# Nanobody substitutions against a Bacillus SDR family oxidoreductase

The target is an SDR family NAD(P)-dependent oxidoreductase from Bacillus.

Target sequence, possibly a single domain of the protein: MMNFQHKTVIITGAANGIGEAIACGYAKEGARVVLADIDEEKGKRLEEQLRKESYEVYFIKTDVKQEKDIQRLMSFAAEHCKTIDIFIWQ

Starting nanobody (VHH), numbered sequentially rather than by an antibody scheme: QLQLVESGGGLVQAGGSLRLSCTASGSYLIMGWFRQGPGKEREFVASIFSSSGSTYYADSVKGRFTISRDNAKNTLYLQMNSLKSEDTAVYYCAALGSPGGPILTLHWGKGTRVTVSS

Computed backbone of the complex, before any changes:
């Protein structure tokens, strides 16, 4: 089911239980998913797991308290993915 | 919907200056400028945060471009000085904002063309 094909979804807090569930859900719907979390180990592991399922997923280490990190996240998505259709801010 | 209207593009000689404007119809977390040159990918130029006013620049434009805003007019400016032929591009205003609720979306203007002749 590809309700989000060609859509880009950014999820902050993506390495936690709720964020991970949201990321997996959008990936299964065909979205390009950007995982944003400060936990690099968990984030990279989730990225690897989802890529093994052939989903288009990227991890960006992000401290949501730091505006510089949010700017970098936006720039990555806009440049690499062209769009941001959903940006989930937690 | 957050709507973005750009203006100020045009033809300018290398070494010259231009100022771009973008008027937003709503609230945003971040506004900024991206550009796409001939045969190139869209790239980040500069941005500004709504609450703090903090600014960020791509390395290629630091020292030459200045982003600013007029909150009363909800208008974003990009002052472009010391222009180079490499700066030739369609410049897009962009905003990460919400029409309402907790979900943010990246909104784009239609773009304004800047041509730098050598």
């Amino acid at each position: 089911m590809m309700n989000f094909q060609h859509k880009t979804v950014i999820i902050t807090g993506a390495a936690n239980g709720i964020g991970e569930a949201i990321a997996c859900g959008y990936a299964k719907e065909g979205a390009r998913v950007v995982l944003a979390d400060i936990d690099e180990e968990k984030g990279k592991r989730l990225e690897e797991q989802l890529r093994k399922e052939s989903y288009e997923v990227y991890f960006i280490k992000t401290d949501v308290k730091q505006e510089k990190d949010i700017q970098r996240l936006m720039s990555f998505a806009a440049e690499h993915c062209k769009t941001i259709d959903i940006f989930i801010w937690q | 919907q957050l709507q973005l209207v750009e203006s100020g593009g045009g033809l300018v000689q290398a070494g010259g200056s231009l100022r771009l404007s973008c008027t937003a119809s709503g609230s945003y977390l971040i506004m900024g400028w991206f550009r796409q040159g001939p045969g190139k990918e869209r790239e980040f130029v500069a941005s500004i945060f709504s609450s703090s006013g903090s600014t960020y620049y791509a390395d290629s434009v630091k020292g030459r471009f200045t982003i600013s805003r007029d909150n009363a007019k909800n208008t974003l400016y990009l002052q472009m000085n010391s222009l180079k032929s490499e700066d030739t591009a369609v410049y897009y205003c962009a905003a990460l904002g919400s029409p309402g609720g907790p979900i943010l979306t990246l909104h784009w203007g239609k773009g304004t063309r800047v041509t730098v002749s050598s």

All structures and binding outcomes described here are computed predictions, not measurements.

## S47W+F49V+S54R

The predicted effect of S47W+F49V+S54R is negative, and the starting design remains the parent sequence. In the parent, binder Ser47 and Ser54 hydrogen-bond to target Gln71 and Glu67, respectively, while binder Phe49 rests against Glu67, Ile70 and Gln71 on a target helix. The mutant cannot be placed reliably on the target. Lost hydrogen bonds and reduced packing are both plausible causes.

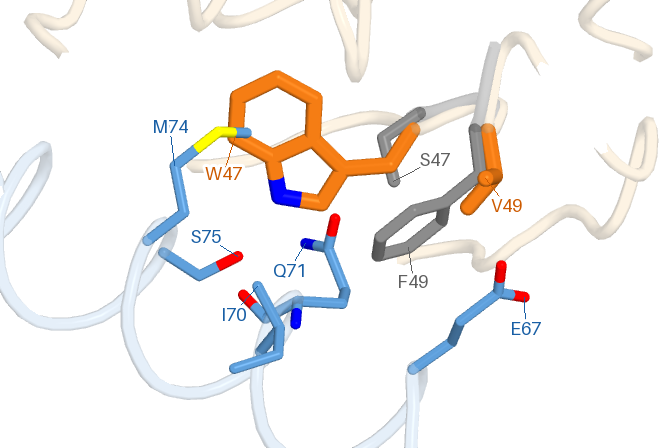
F49V and S47W overlaid on the parent's pose, with old side chains in gray, new ones in orange and target residues, including Glu67, Ile70 and Gln71, in blue. Here and below, any dashes link polar atoms that lie close in one sampled model; the text follows the consensus of the predictions, so the two can differ.

## L96Y+L104D

L96Y+L104D is expected to reduce affinity greatly and is not kept. Both binder leucines pack against Phe87 on a target strand, and Leu104 also hydrogen-bonds to it, backbone to backbone. No dependable binding mode emerges for the mutant. Aspartate may be costly to bury beside an aromatic ring, and tyrosine may not fit the space that Leu96 fills.

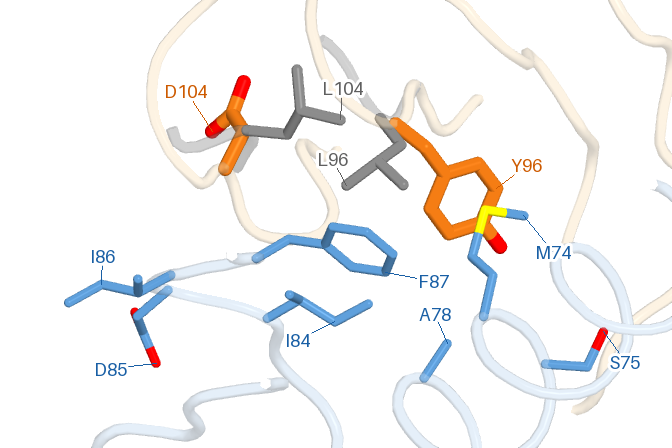
L96Y and L104D overlaid on the parent's pose, near target Met74, Ala78, Ile84 and Phe87.

## S51N+S52G

With S51N+S52G, the modelled interaction gets weaker, so the parent sequence stands. Binder Ser52 hydrogen-bonds to target Glu67, which binder Ser51 only grazes. Glycine has no hydroxyl to offer the carboxylate, a possible reason for the decline, although the mutant's position is too uncertain to confirm this.

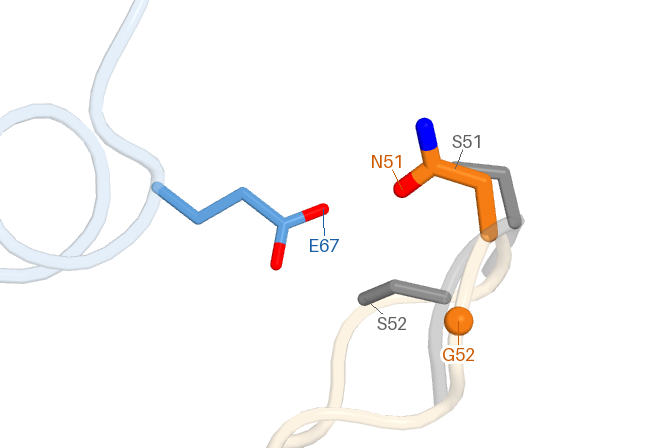
S52G and S51N overlaid on the parent's pose, beside target Glu67.

## L96T+L106I

L96T+L106I has a strongly negative predicted effect and is discarded. In the parent, binder Leu96 contacts target Phe87, while binder Leu106 lies against target Ala78 and Ile84 and bonds to the latter's backbone. The mutant has no well-defined placement. Both new residues branch at the beta carbon and may fill these nonpolar sites less well than leucine.

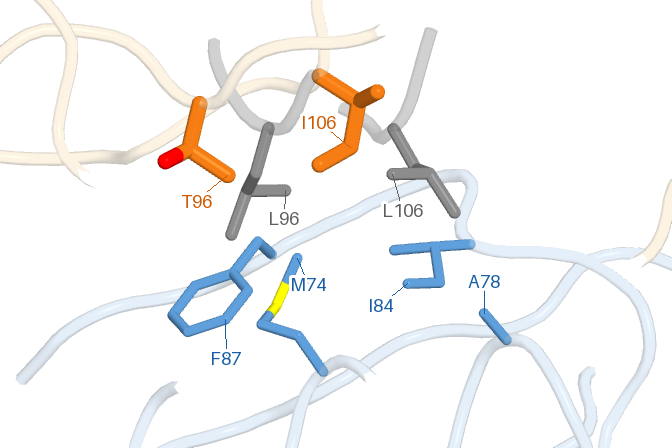
L106I and L96T with target Met74, Ala78, Ile84 and Phe87.

## L29Y+L104V+L106F

L29Y+L104V+L106F is expected to enhance affinity greatly, and this mutant becomes the parent sequence. Binder Tyr29 packs against target Trp89, as leucine does. Binder Val104 keeps the backbone hydrogen bond to target Phe87 but gives up the packing there. Binder Phe106 lies against target Ile84 and Asp85 instead of Ala78 and Ile84, and its backbone partner shifts from Ile84 to Asp85.

Elsewhere, binder Tyr56 and Trp108 gain hydrogen bonds to target Glu67 and Thr83, respectively, and binder Ile103 meets target Ile88. Binder Phe34 and Phe49 lose their respective packing against target Ser75 and Gln71, and the backbone of binder Phe44 releases target Glu79. The pattern suggests a better seating along the target's strand and preceding loop, but no single substitution can take the credit.

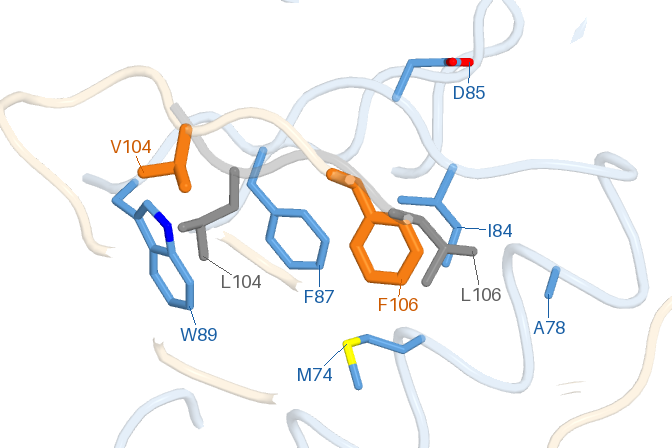
L106F and L104V with target Ile84, Asp85, Phe87 and Trp89.

## F49P+Y56W+F106W

F49P+Y56W+F106W makes the modelled interaction much weaker and is not carried forward. In the parent, binder Phe49 covers target Glu67 and Ile70, binder Tyr56 spans target Glu67, Lys68 and Gln71, and binder Phe106 meets target Ile84 and Asp85. The mutant's contacts cannot be assigned with confidence. Proline may distort the backbone, and either tryptophan may be too bulky.

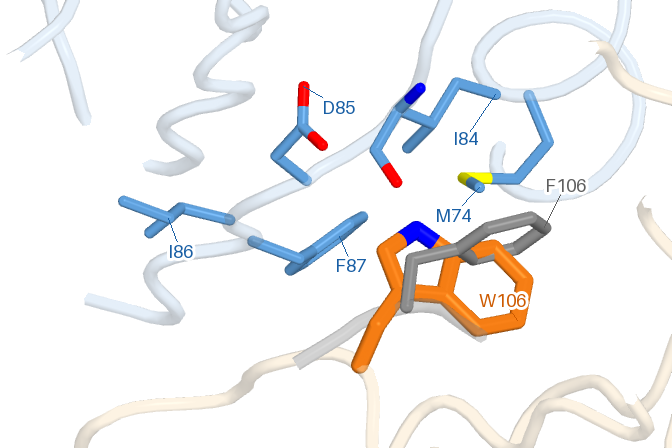
F106W with target Met74, Ile84, Asp85 and Phe87.

## S98D+P99R

For S98D+P99R, the predicted effect is positive, and both substitutions enter the parent sequence. Binder Arg99 packs against target Trp89, whereas Pro99 has no lasting contact. Binder position 98 has none as either serine or aspartate, and binder Phe49 regains target Gln71. Arginine's long, cationic side chain suits an indole ring, making it the likelier contributor, though the substitutions are not tested separately.

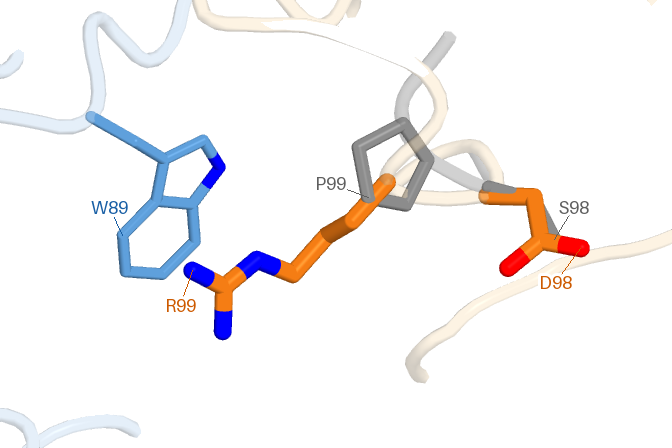
P99R and S98D with target Trp89.

## F49H+I103W

F49H+I103W is expected to reduce affinity sharply, leaving the parent sequence in place. Binder His49 retains target Glu67 but loses the packing of phenylalanine against Ile70 and Gln71. Binder Trp103 packs against target Ile88, which Ile103 only brushes in this parent, and binder Ile30 gains target Ile70. However, binder Val104 loses target Trp89, and binder Trp108 detaches from target Thr83. A more polar ring on the helix, a disturbed strand contact or both could be responsible.

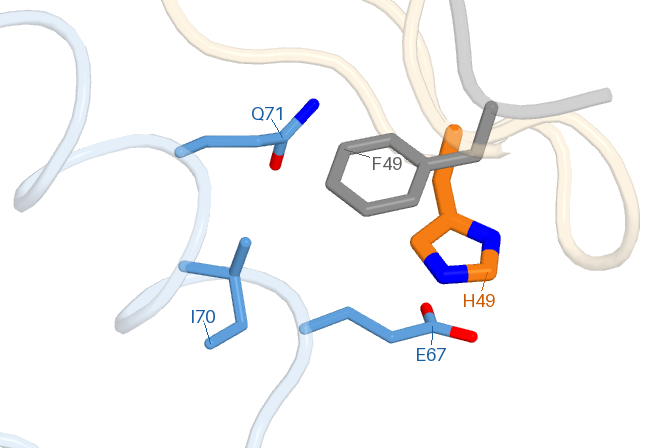
F49H with target Glu67, Ile70 and Gln71.

## R99P+V104L

R99P+V104L restores two starting residues, and the modelled interaction gets much weaker. Binder Arg99 and Val104 both pack against target Trp89, and neither replacement does. Binder Leu104 packs against target Phe87 instead, with the backbone hydrogen bond intact, and binder Phe44 recovers its backbone bond to target Glu79. Covering Trp89 appears to matter more than these recovered contacts. The parent sequence is retained.

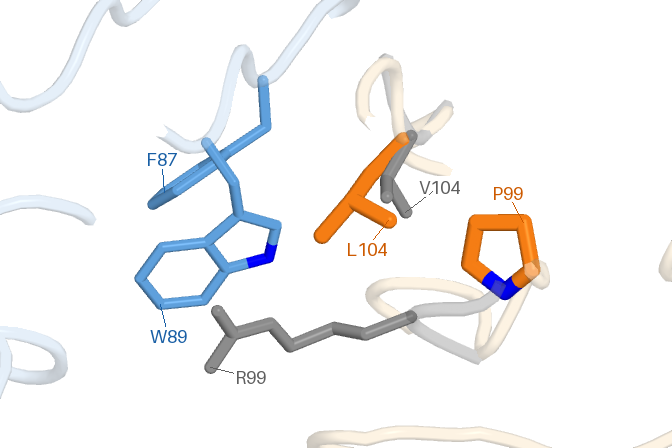
V104L and R99P with target Phe87 and Trp89.

## R99G+P102L

The predicted effect of R99G+P102L is strongly negative, and neither substitution is kept. Binder Leu102 preserves the backbone hydrogen bond that proline makes with target Trp89, but binder Gly99 cannot replace arginine's packing on that ring. Binder Val104 shifts its packing from target Trp89 to Phe87, and binder Trp108 stops packing against target Thr83. The backbone bond seems insufficient without side chains around the indole.

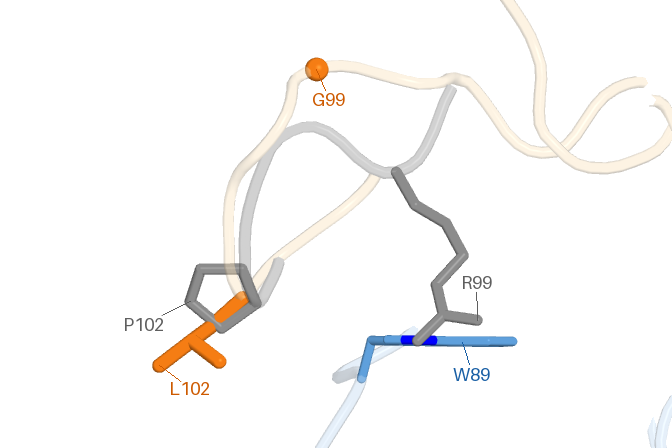
P102L and R99G with target Trp89.

## Y29F+Y56G

Y29F+Y56G is expected to reduce affinity substantially and is set aside. Binder Phe29 keeps target Trp89 and adds Ile70, and binder Leu96 also reaches Trp89. Binder Gly56, however, only skims target Gln71, giving up tyrosine's hydrogen bond to Glu67 and its packing along the helix. Because position 29 loses no contact, the missing Tyr56 side chain is the more likely cause.

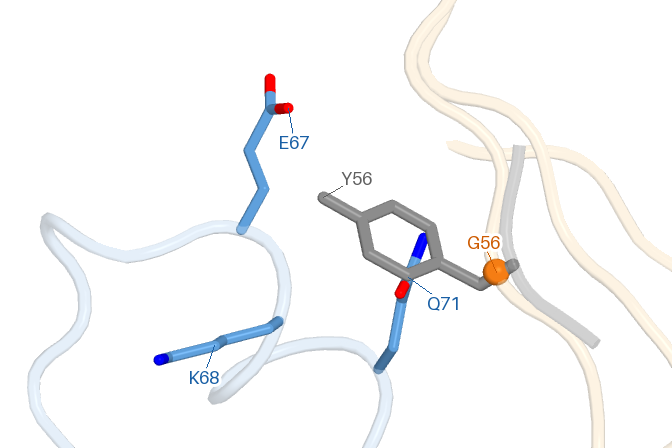
Y56G with target Glu67, Lys68 and Gln71.

## Y56Q+P102I+F106S

With Y56Q+P102I+F106S, the modelled interaction becomes far weaker, and the parent sequence is unchanged. The mutant lacks the binder rings that cover the target helix near Lys68 and the target loop at Ile84 and Asp85. It also replaces binder Pro102, the backbone partner of target Trp89. No trustworthy pose results, perhaps because glutamine and serine supply too little nonpolar surface.

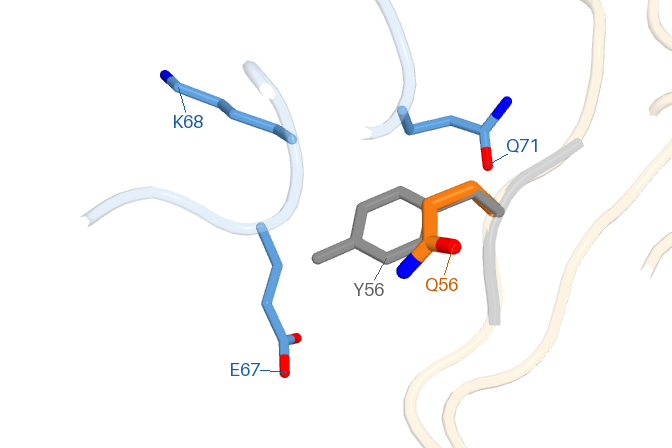
Y56Q overlaid on the parent's pose, with target Glu67, Lys68 and Gln71.

## Y56N+P102A

Y56N+P102A has a large negative predicted effect and is dropped. The mutant's placement is unresolved, so only the parent's contacts offer clues. Asparagine can hydrogen-bond but is probably too short to span target Glu67, Lys68 and Gln71 as binder Tyr56 does. Alanine at binder position 102 may also loosen the loop that pairs with target Trp89.

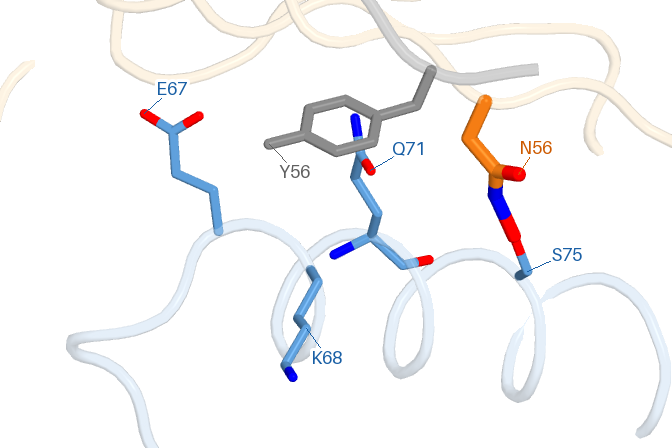
Y56N with target Glu67, Lys68, Gln71 and Ser75.

## F49L+L96V+T105S

F49L+L96V+T105S is expected to reduce affinity greatly, so the parent sequence stays. All three binder side chains shrink: Phe49, which covers target Glu67, Ile70 and Gln71; Leu96, which meets target Phe87; and Thr105, which hardly reaches target Asp85. The mutant does not settle into a reliable pose, suggesting that hydrophobicity at positions 49 and 96 may be inadequate without matching size and shape.

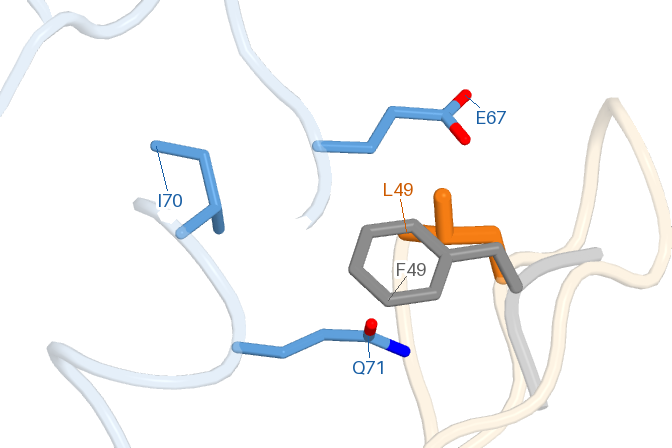
F49L with target Glu67, Ile70 and Gln71.

## Y56L+P102A

Y56L+P102A leaves the modelled interaction much weaker and is not adopted. Binder Leu56 packs against target Gln71 but loses Lys68 and both the packing and the hydrogen bond at Glu67. Binder Ala102 maintains the backbone bond to target Trp89, and binder Phe106 gains target Met74. The lost contacts point to position 56, although a cost from removing proline cannot be excluded.

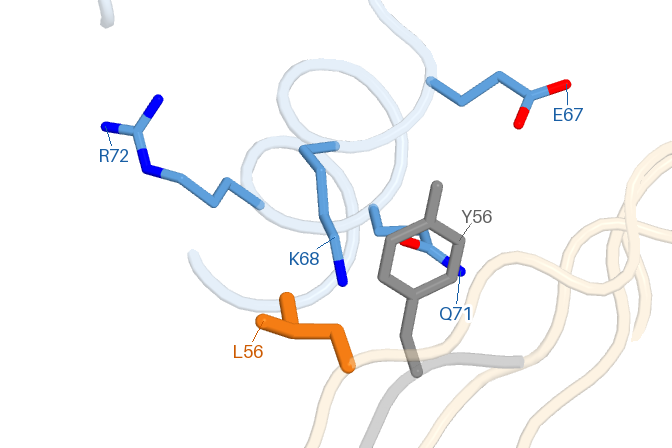
Y56L with target Glu67, Lys68, Gln71 and Arg72.

## I30L+V104Y

For I30L+V104Y, the predicted effect is strongly negative, and the parent sequence holds. Binder Ile30 packs against target Met74, whereas Leu30 makes only glancing contact with Ile70, Gln71 and Met74. Binder Tyr104 keeps valine's backbone bond to target Phe87 and its packing against Trp89. The salt bridge between binder Glu41 and target Lys82 disappears, so either substitution may shift how the nanobody sits.

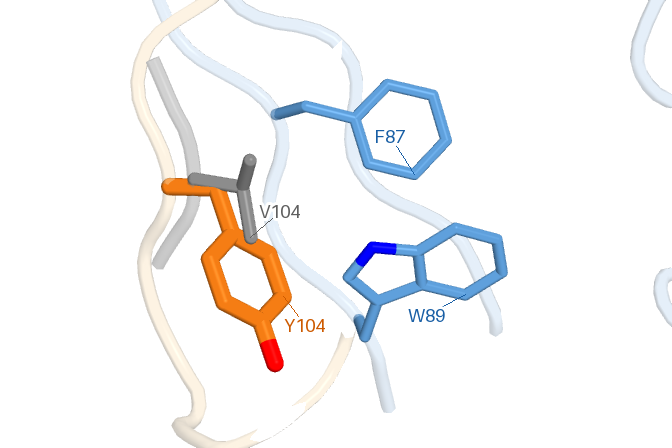
V104Y with target Phe87 and Trp89.

## L96P+R99N+V104M

L96P+R99N+V104M is expected to reduce affinity by a wide margin and is discarded. Binder Pro96 still meets target Phe87, and binder Met104 preserves valine's contacts with target Phe87 and Trp89, but binder Asn99 loses arginine's hold on Trp89. Binder Tyr56 stops packing against target Glu67, and binder Trp108 loses its hydrogen bond to target Thr83. New packing of binder Phe34 and Phe106 against target Met74 apparently does not compensate.

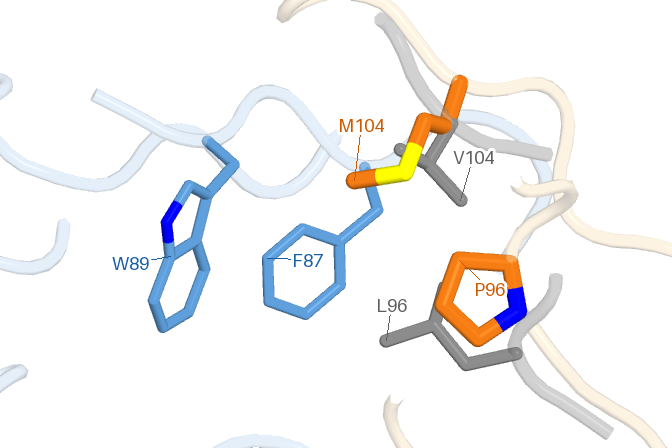
V104M and L96P with target Phe87 and Trp89.

## P102F+F106N

With P102F+F106N, the modelled interaction gets far weaker, and neither substitution is retained. In the parent, binder Pro102 and Phe106 form backbone hydrogen bonds with target Trp89 and Asp85, respectively, and the phenyl ring lies against Ile84 and Asp85. The mutant's binding mode is uncertain. Asparagine probably suits the nonpolar Ile84 poorly, while replacing proline may reshape the binder loop.

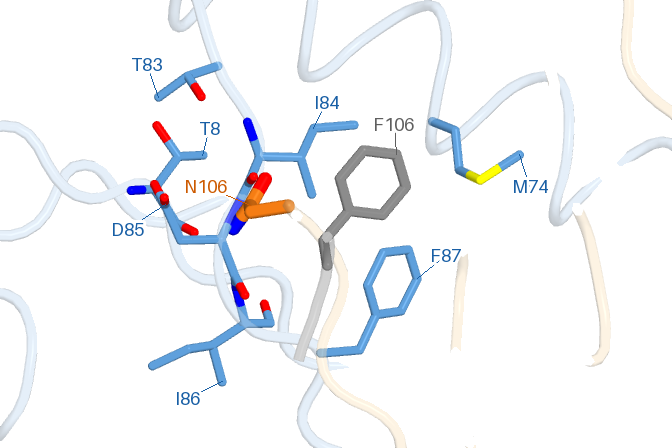
F106N overlaid on the parent's pose, with target Met74, Ile84, Asp85 and Phe87.

## S54D+T105R

S54D+T105R is expected to enhance affinity, and the mutant becomes the parent sequence. Binder Asp54 replaces serine's hydrogen bond to target Glu67 with a nearby like charge, which is ordinarily unfavorable. Binder Arg105 has only marginal contact with target Asp85 and Ile86, much as threonine has with Asp85. The contacts do not explain the gain, although longer-range attraction between Arg105 and Asp85 is conceivable.

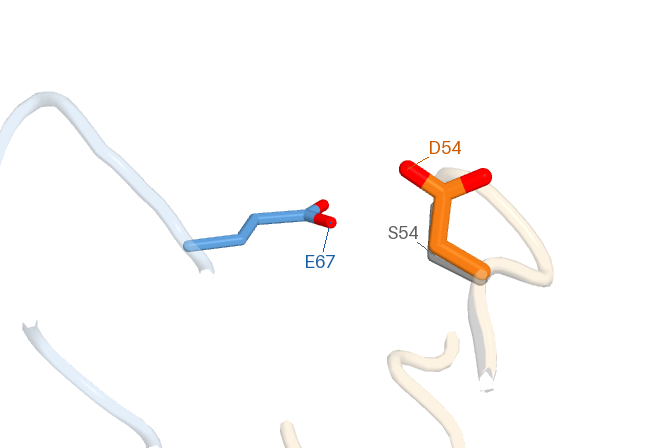
S54D with target Glu67.

## The resulting design

The best design overall is L29Y+S54D+S98D+P99R+L104V+T105R+L106F. Its modelled interaction is much stronger than that of the starting nanobody, and its interface is predicted with confidence.

Final sequence: QLQLVESGGGLVQAGGSLRLSCTASGSYYIMGWFRQGPGKEREFVASIFSSSGDTYYADSVKGRFTISRDNAKNTLYLQMNSLKSEDTAVYYCAALGDRGGPIVRFHWGKGTRVTVSS

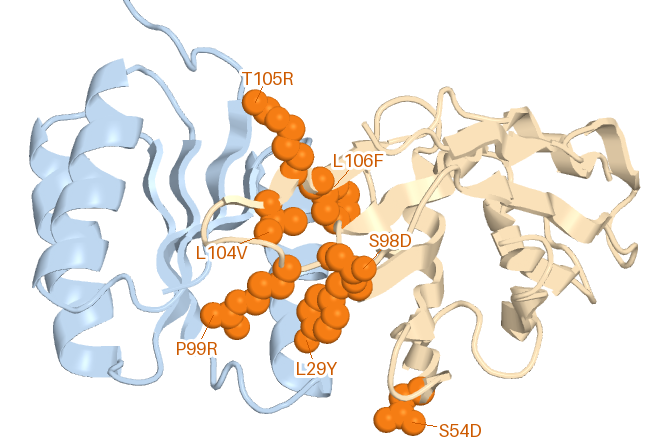
The whole final complex, with the target in pale blue, the binder in pale orange and side chains that differ from the start as orange spheres.

## What the predictions favor against this target

The predictions favor a binder that pairs with the target's backbone from Asp85 to Trp89 while covering the helix from Glu67 to Ala78. Every mutant combines substitutions, so preferences at individual positions are inferences.

Along the strand and its flanking loops, binder Pro102, Val104 and Phe106 make backbone hydrogen bonds to target Trp89, Phe87 and Asp85, respectively. Target Trp89 is best surrounded by an aromatic residue at binder position 29, arginine at 99 and a compact valine at 104. Leucine at binder position 96 suits target Phe87, phenylalanine at 106 suits target Ile84, and binder Trp108 adds packing and hydrogen bonds at target Thr83 and Ile84.

On the helix, the favored binder residues are Tyr56, which combines broad packing with a hydrogen bond to target Glu67, and Phe49, whose nonpolar ring reaches target Ile70. Binder Ile30, Phe34 and Phe44 extend the packing, and binder Ser47 and Ser52 supply small hydrogen-bonding groups. Binder Asp54 and Arg105 are favored as a pair, for unclear reasons.

The predictions argue against replacing binder Phe49, Tyr56, Leu96 or Pro102, shortening Arg99, enlarging Val104, or putting a small polar residue or tryptophan at position 106. Every mutant with such a change fares worse than its parent, even when it gains contacts elsewhere.